The starting design is an antibody Fv modelled against a calponin-homology domain of yeast fimbrin, where it sits across several helices and an acidic loop. Every structure and binding change described here comes from computational prediction, not measurement.

Target sequence: DMSDSQILKWAQDQVTKGGKNSTIRSFKDQALSNAHFLLDVLNGIAPGYVDYDLVTPGNTEEERYANARLAISIARKLGALIWLVPEDINEVRARLIITFIASLMTLNK

Starting design: VH: QVQLQQSGPRLVRPSQTLSLTCAISGDSISSSNVKWSWIRQSPSRGLEWLGRTYYNRRWTNDYAVSVKSRITVNPDTSRNQFTLQLNSVTPEDTALYYCARLASSYSVNGFDYWGQGTLVTVSS VL: QSALTQPASVSGSPGQSITISCTGTSSDVVILLLVTWYQQHPDKAPKVLLYYVSNRASGVSSRFSGSKSGNTASLTISGLQAEDQADYHCSSRGEDNYYVFGGGTKLTVL

Predicted starting complex, target first:
């Protein structure tokens, strides 16, 4: 049974493994809203699956939604069980985001 | 400053292979935030993306549907260059060919550096 | 042919504002979020003007601006100058290709 802190550390390690340096302070961090961190986690897990040409800056609600939708789509392609919708990422629903990352952890085992 | 210098023949006969080379200075072909493409331009079709190669922990190649059966784009890390090979050319492949770098980040997404262009004529 | 439709030509007089449209044929609105605009003078390679619909590239005048509405992205050039006479291209992600370009628009400064 892993703590939120352990899940966060794992996610950060995946970001670093993929050559990215985005960070979050907690799963309530509003930086999660544009899905860049989650995309960087996915990039660490599966090189080549995140086409960064499809990623927006996340400066508008429409842009943030598109990024969240992309993150979910990639996670599904990797075989993760997905329990949330793009709005859950954009609104930073911490428990659903933790569940999302926990599903990704099962792929990398 | 990033510069892309193209080379290769300007006249190619039908059914042969069109081969062009793009030499990169001021950047590495292995840079993880950029992708390297070939794009051609003709009066009838305008600008047309053909394919790309890039490195993100592994080399990836992607090609336009219209040419994917005939095209190869190869990186050459030792010479810091990449090539276009287009097999079985016809007069419809006559065009001005460019190599270009796509920069992609959270604030930019576009072809920011282009080669000088090579007008390739396919004719008997 | 092209998934992005542009008018073939537009014209304007010095000092006026003009707008060039780039209309998608796909219902996928994400494609329009990724629109990039290029300027191309005769015998030169294209030069990027705007990323992501509206973000100006480094060194590009604030006279160039972008927007989108519905299925159309627009490039607006205010305070038109003689050196703005060029071809203008939009591009985005295509459904079958990683990049698609509009047909191009020739801007004539009268």
């Amino acid at each position: 049974d892993m703590s939120d802190s352990q899940i966060l550390k794992w996610a950060q390690d995946q970001v670093t493994k993929g050559g990215k340096n985005s960070t979050i302070r907690s799963f309530k961090d509003q930086a999660l809203s544009n899905a860049h961190f989650l995309l960087d986690v996915l990039n660490g897990i599966a090189p080549g699956y995140v086409d960064y040409d499809l990623v927006t800056p996340g400066n508008t609600e429409e842009e943030r939604y598109a990024n969240a939708r992309l993150a979910i789509s990639i996670a599904r392609k990797l075989g993760a069980l997905i329990w949330l919708v793009p709005e859950d990422i954009n609104e930073v629903r911490a428990r659903l985001i933790i569940t999302f990352i926990a599903s990704l952890m099962t792929l990398n085992k | 400053q990033v510069q892309l210098q193209q080379s290769g023949p300007r006249l190619v006969r039908p059914s042969q292979t069109l081969s062009l080379t793009c030499a990169i200075s001021g950047d590495s072909i292995s840079s993880s935030n950029v992708k390297w493409s070939w794009i051609r331009q003709s009066p009838s079709r305008g600008l047309e993306w053909l394919g790309r190669t890039y490195y993100n922990r592994r080399w990836t190649n992607d090609y336009a549907v219209s040419v994917k059966s005939r095209i190869t784009v190869n990186p050459d890390t030792s010479r810091n260059q990449f090539t276009l090979q287009l097999n079985s050319v016809t007069p419809e492949d006559t065009a001005l060919y460019y190599c270009a770098r796509l920069a992609s980040s959270y604030s930019v997404n576009g072809f920011d550096y282009w080669g000088q262009g090579t007008l390739v004529t396919v004719s008997s | 042919q092209s998934a992005l439709t542009q008018p073939a030509s537009v014209s304007g007089s010095p000092g006026q504002s003009i707008t060039i449209s780039c209309t998608g044929t796909s219902s996928d609105v994400v494609i329009l979020l990724l629109v990039t605009w290029y300027q191309q003078h005769p015998d030169k390679a294209p030069k990027v003007l705007l990323y992501y619909v509206s973000n100006r590239a480094s060194g590009v005048s604030s006279r160039f601006s972008g927007s989108k509405s519905g299925n159309t992205a627009s490039l607006t050039i205010s305070g038109l100058q003689a050196e703005d006479q060029a071809d203008y291209h939009c591009s985005s992600r295509g459904e079958d290709n990683y990049y698609v370009f509009g047909g191009g628009t020739k801007l004539t400064v009268l």

Numbering runs sequentially along each chain. Heavy-chain Lys35 and Arg52 form salt bridges with target Asp51 and Asp53, while heavy-chain Arg57 rests on target Gly44 and Pro47. The light chain covers target Leu54 through Pro57 and reaches Glu62.

Predicted binding improves after light-chain Arg93Tyr. This CDR-L3 position gives up a salt bridge with target Asp51 and now packs against Asp53 as well as Leu54. Two packing contacts appear elsewhere, and three hydrogen bonds go. A broad ring may suit this spot better than another positive charge. The variant becomes the baseline.

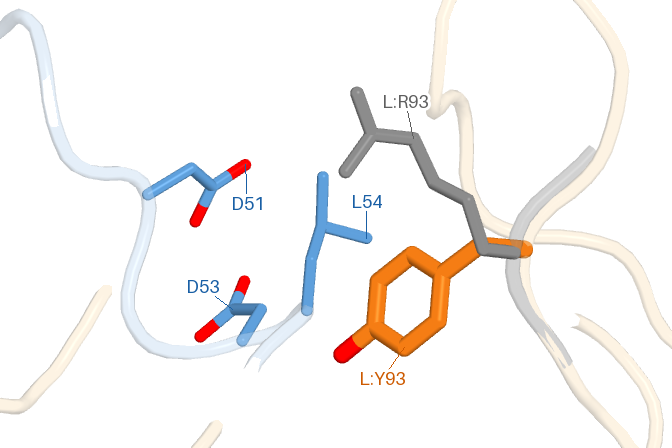
Light-chain Arg93Tyr, with the old side chain gray, the new one orange, and target Asp51, Asp53 and Leu54 blue. These views use one predicted model apiece and draw its polar contacts as dashes; the description keeps to bonds found in a majority of the models.

With heavy-chain Asn33Asp, the binder is expected to bind much as before. The CDR-H1 asparagine has no steady partner, whereas aspartate forms a salt bridge with target Lys20. Such pairs often barely repay the cost of shedding water, which may apply here. The baseline stays.

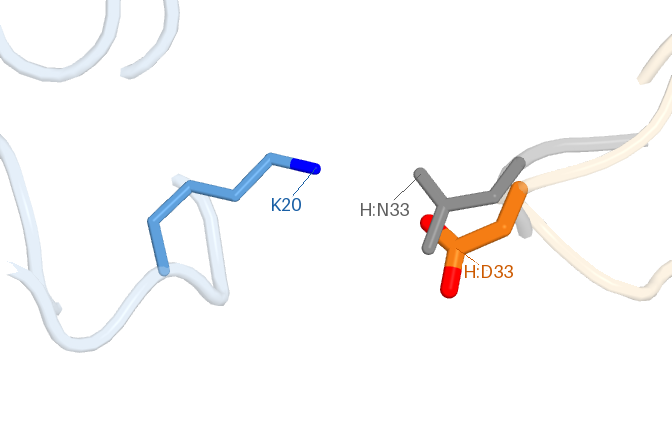
Heavy-chain Asn33Asp beside target Lys20.

Light-chain Tyr93Leu leaves a weaker predicted binder. Leucine still touches target Asp53 and Leu54, and light-chain Tyr99 regains a hydrogen bond, but heavy-chain Ser104 and light-chain Val30 lose packing. Hydrophobicity alone seems not to replace the ring, so tyrosine remains.

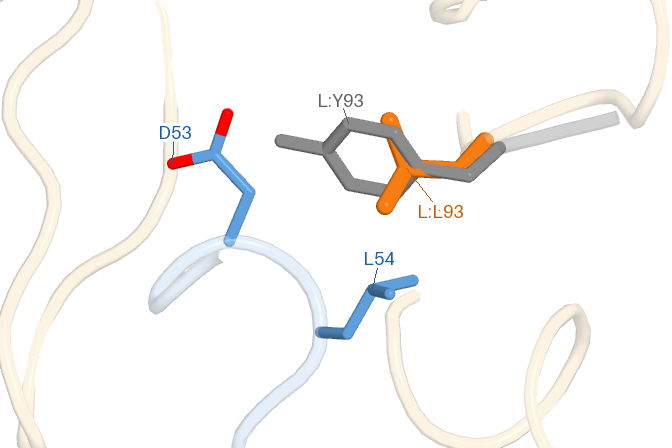
Light-chain Tyr93Leu with target Asp53 and Leu54.

For heavy-chain Asn33Asp + Leu102Lys, the direction of computed binding is upward. Aspartate again pairs with target Lys20. In CDR-H3, lysine forms a salt bridge with target Asp53, which leucine only grazes, and CDR-H2 gains hydrogen bonds. Since Asn33Asp alone changes little, the lysine probably drives the gain, though it may need its companion. Both substitutions enter the baseline.

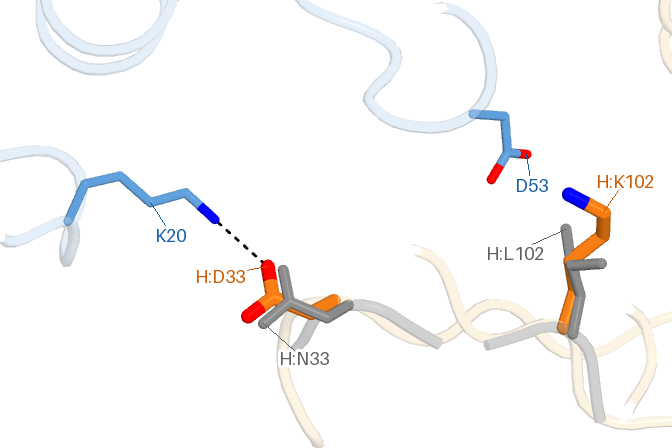
Heavy-chain Asn33Asp + Leu102Lys with target Lys20 and Asp53.

This step examines heavy-chain Thr60Ile, which enhances modelled binding. Threonine makes no lasting contact from this CDR-H2 position, but isoleucine lies against target Gly48. Glycine leaves its backbone accessible, plausibly offering a shelf for a nonpolar side chain. The isoleucine is carried forward.

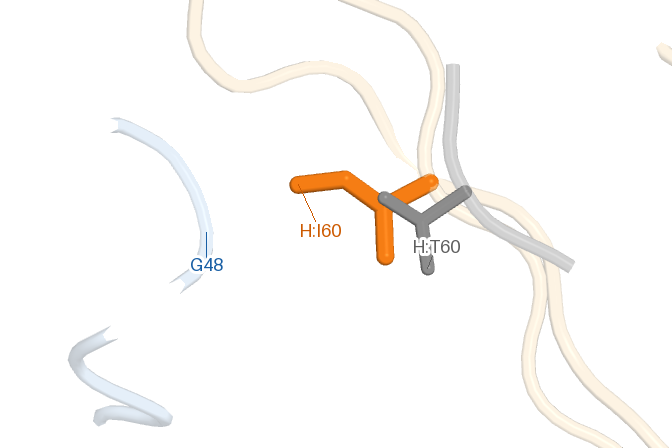
Heavy-chain Thr60Ile beside target Gly48.

Predicted binding deteriorates after heavy-chain Arg57His. Despite the nearby positive charge of target Lys17, arginine packs against it and hydrogen-bonds to the backbone of Asn43 and Gly44. Histidine instead bonds to the target's Lys17 backbone and touches Gly18 and Pro47. It probably lacks the reach for the original bonds, and arginine stays.

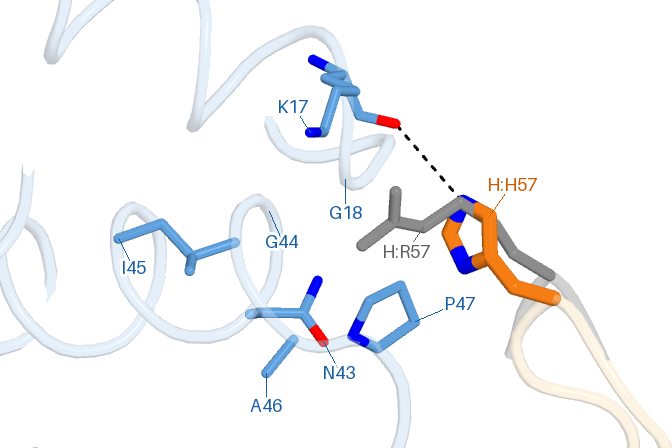
Heavy-chain Arg57His with target Lys17, Gly18 and Asn43 through Pro47.

With light-chain Val29Lys, the modelled binder holds the target about as well as before. Valine only brushes target Glu62, and lysine finds no steady partner, so a nearby acid does not guarantee a salt bridge. The substitution is not kept.

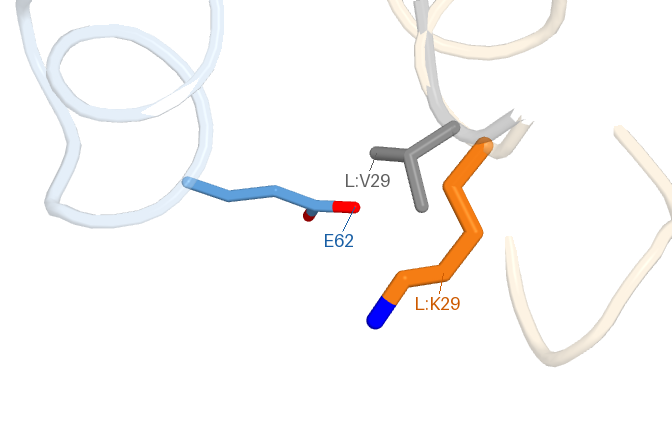
Light-chain Val29Lys near target Glu62.

Heavy-chain Arg57Gln + Ile60Asn leaves the binder weaker in prediction. Glutamine bonds to target Asn43 and still touches Pro47, but loses arginine's contacts with Lys17 and Gly44. Asparagine scarcely reaches target Gly48, where isoleucine packs. Either loss could matter, and this step cannot separate them. The baseline is unchanged.

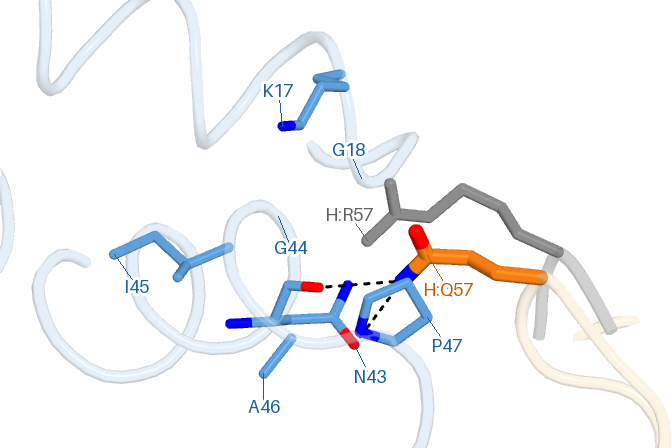
Heavy-chain Arg57Gln with target Lys17, Gly18 and Asn43 through Pro47.

For heavy-chain Lys35Tyr, computed binding moves downward. Tyrosine keeps the packing against target Asp53 and bonds to the backbone of Tyr52, but forfeits the salt bridges to Asp51 and Asp53. Heavy-chain Asn109 also loses its hydrogen bond to the target backbone. Positive charge appears important here, and lysine is retained.

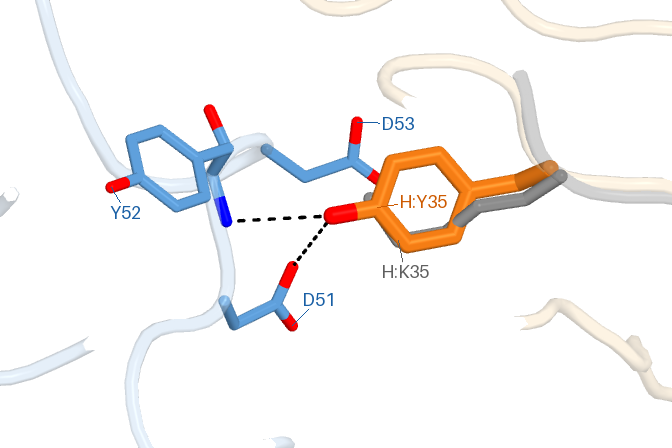
Heavy-chain Lys35Tyr with target Asp51, Tyr52 and Asp53.

Next comes light-chain Asp28Trp, and predicted binding is essentially unaffected. A salt bridge from CDR-L1 to target Arg69 disappears, and tryptophan makes no stable contact in return. That bridge therefore seems to contribute little. The baseline keeps aspartate.

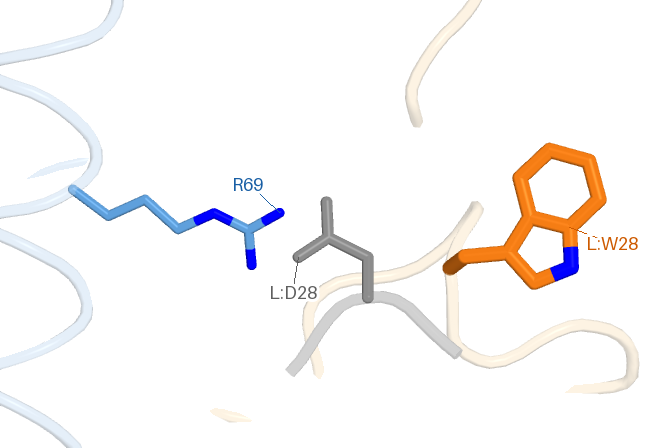
Light-chain Asp28Trp near target Arg69.

Modelled binding remains comparable after light-chain Tyr99His. Tyrosine packs against target Asp53 and hydrogen-bonds to it, whereas histidine hardly meets it. With several heavy-chain partners, that aspartate can perhaps spare this one. The baseline stands.

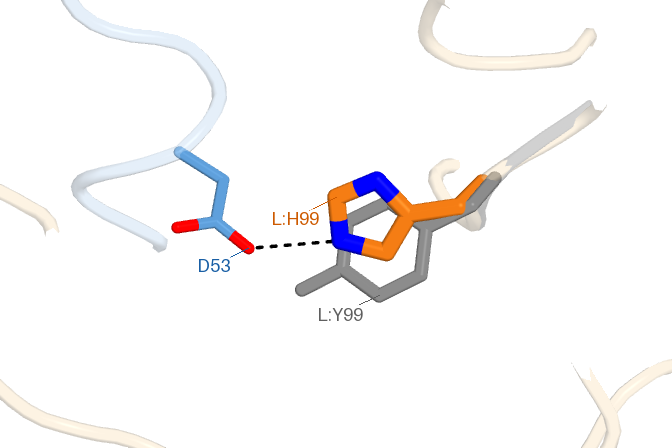
Light-chain Tyr99His beside target Asp53.

With light-chain Tyr52Met, the binder is predicted to bind less avidly. The CDR-L2 tyrosine bonds to the backbone of target Val55 and lies on Thr56 and Pro57. Methionine, which has no hydroxyl, keeps only the proline contact. CDR-L1 gains packing against target Thr56 but loses contacts with Ala66 and Arg69. Tyrosine stays, its ring and hydroxyl apparently well matched to this loop.

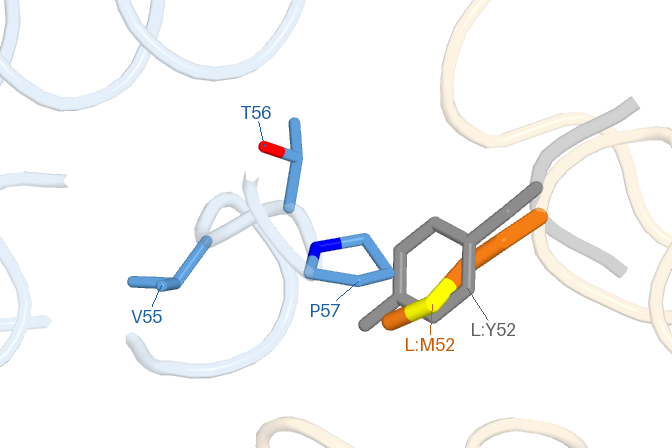
Light-chain Tyr52Met with target Val55, Thr56 and Pro57.

Light-chain Tyr98His leaves an about equally good predicted binder. Neither side chain engages the target steadily, and a new contact between heavy-chain Arg58 and target Pro47 brings no evident benefit. The substitution is set aside.

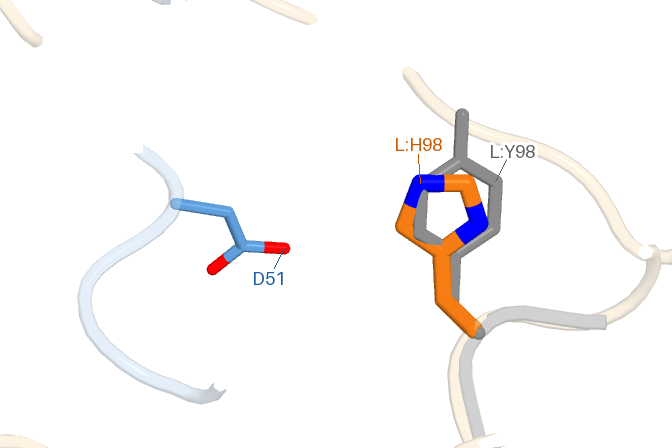
Light-chain Tyr98His with target Asp51.

For heavy-chain Arg52Asn + Ser104Val, the direction of predicted binding is downward. Asparagine loses both of arginine's salt bridges, to target Asp51 and Asp53. Valine packs against target Tyr52 and Asp53 but cannot supply serine's hydrogen bond. Both substitutions take polar partners from the acidic loop, so neither can be blamed alone, and neither is kept.

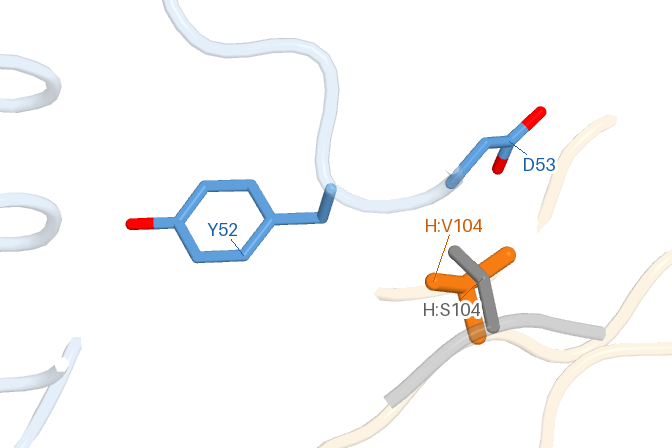
Heavy-chain Ser104Val with target Tyr52 and Asp53.

Here heavy-chain Asn109Phe + light-chain Tyr93Arg is examined, and computed binding is greatly diminished. Phenylalanine loses asparagine's bond to the backbone of target Asp53 and finds no replacement. Arginine touches target Leu54 but drops tyrosine's packing against Asp53, and heavy-chain Ser104 stops packing there too. The reversion undoes an earlier gain and likely contributes, but its share is unknown. The baseline holds.

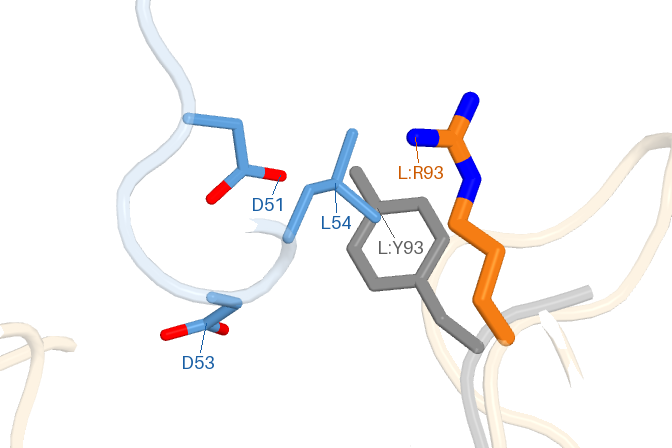
Light-chain Tyr93Arg with target Asp51, Asp53 and Leu54.

The best design overall carries light-chain Arg93Tyr and heavy-chain Asn33Asp + Thr60Ile + Leu102Lys. It is predicted to bind far better than the start, with a confidently modelled interface.

Final design: VH: QVQLQQSGPRLVRPSQTLSLTCAISGDSISSSDVKWSWIRQSPSRGLEWLGRTYYNRRWINDYAVSVKSRITVNPDTSRNQFTLQLNSVTPEDTALYYCARKASSYSVNGFDYWGQGTLVTVSS VL: QSALTQPASVSGSPGQSITISCTGTSSDVVILLLVTWYQQHPDKAPKVLLYYVSNRASGVSSRFSGSKSGNTASLTISGLQAEDQADYHCSSYGEDNYYVFGGGTKLTVL

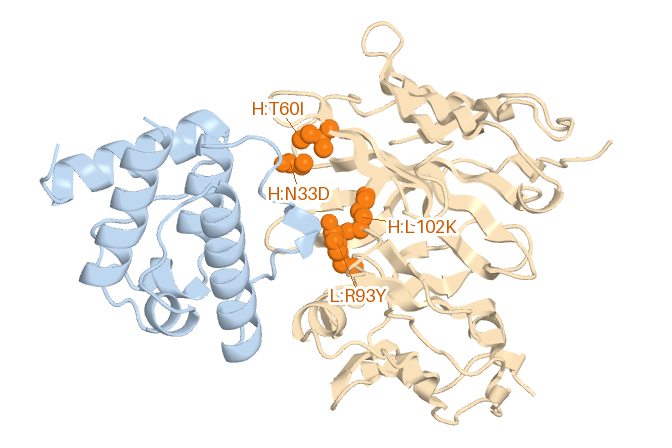
The whole final complex, with the target pale blue, the binder pale orange, and side chains that differ from the start as orange spheres.

The predictions favor a binder that surrounds target Asp51 and Asp53 with positive charge, from heavy-chain Lys35, Arg52 and Lys102, probably helped by hydrogen bonds from small polar heavy-chain Ser104 and Asn109. Along target Asp53 through Pro57, they favor tyrosines at light-chain positions 93 and 52. Against target Asn43 through Gly48, they favor a long hydrogen-bond donor at heavy-chain position 57 and a nonpolar side chain at heavy-chain position 60. Salt bridges to target Lys20 or Arg69 seem to count for little alone. The changes to avoid are stripping heavy-chain charges and hydrogen bonds from around the acidic pair, shortening heavy-chain Arg57, and trading either of those two tyrosines for a side chain without a ring.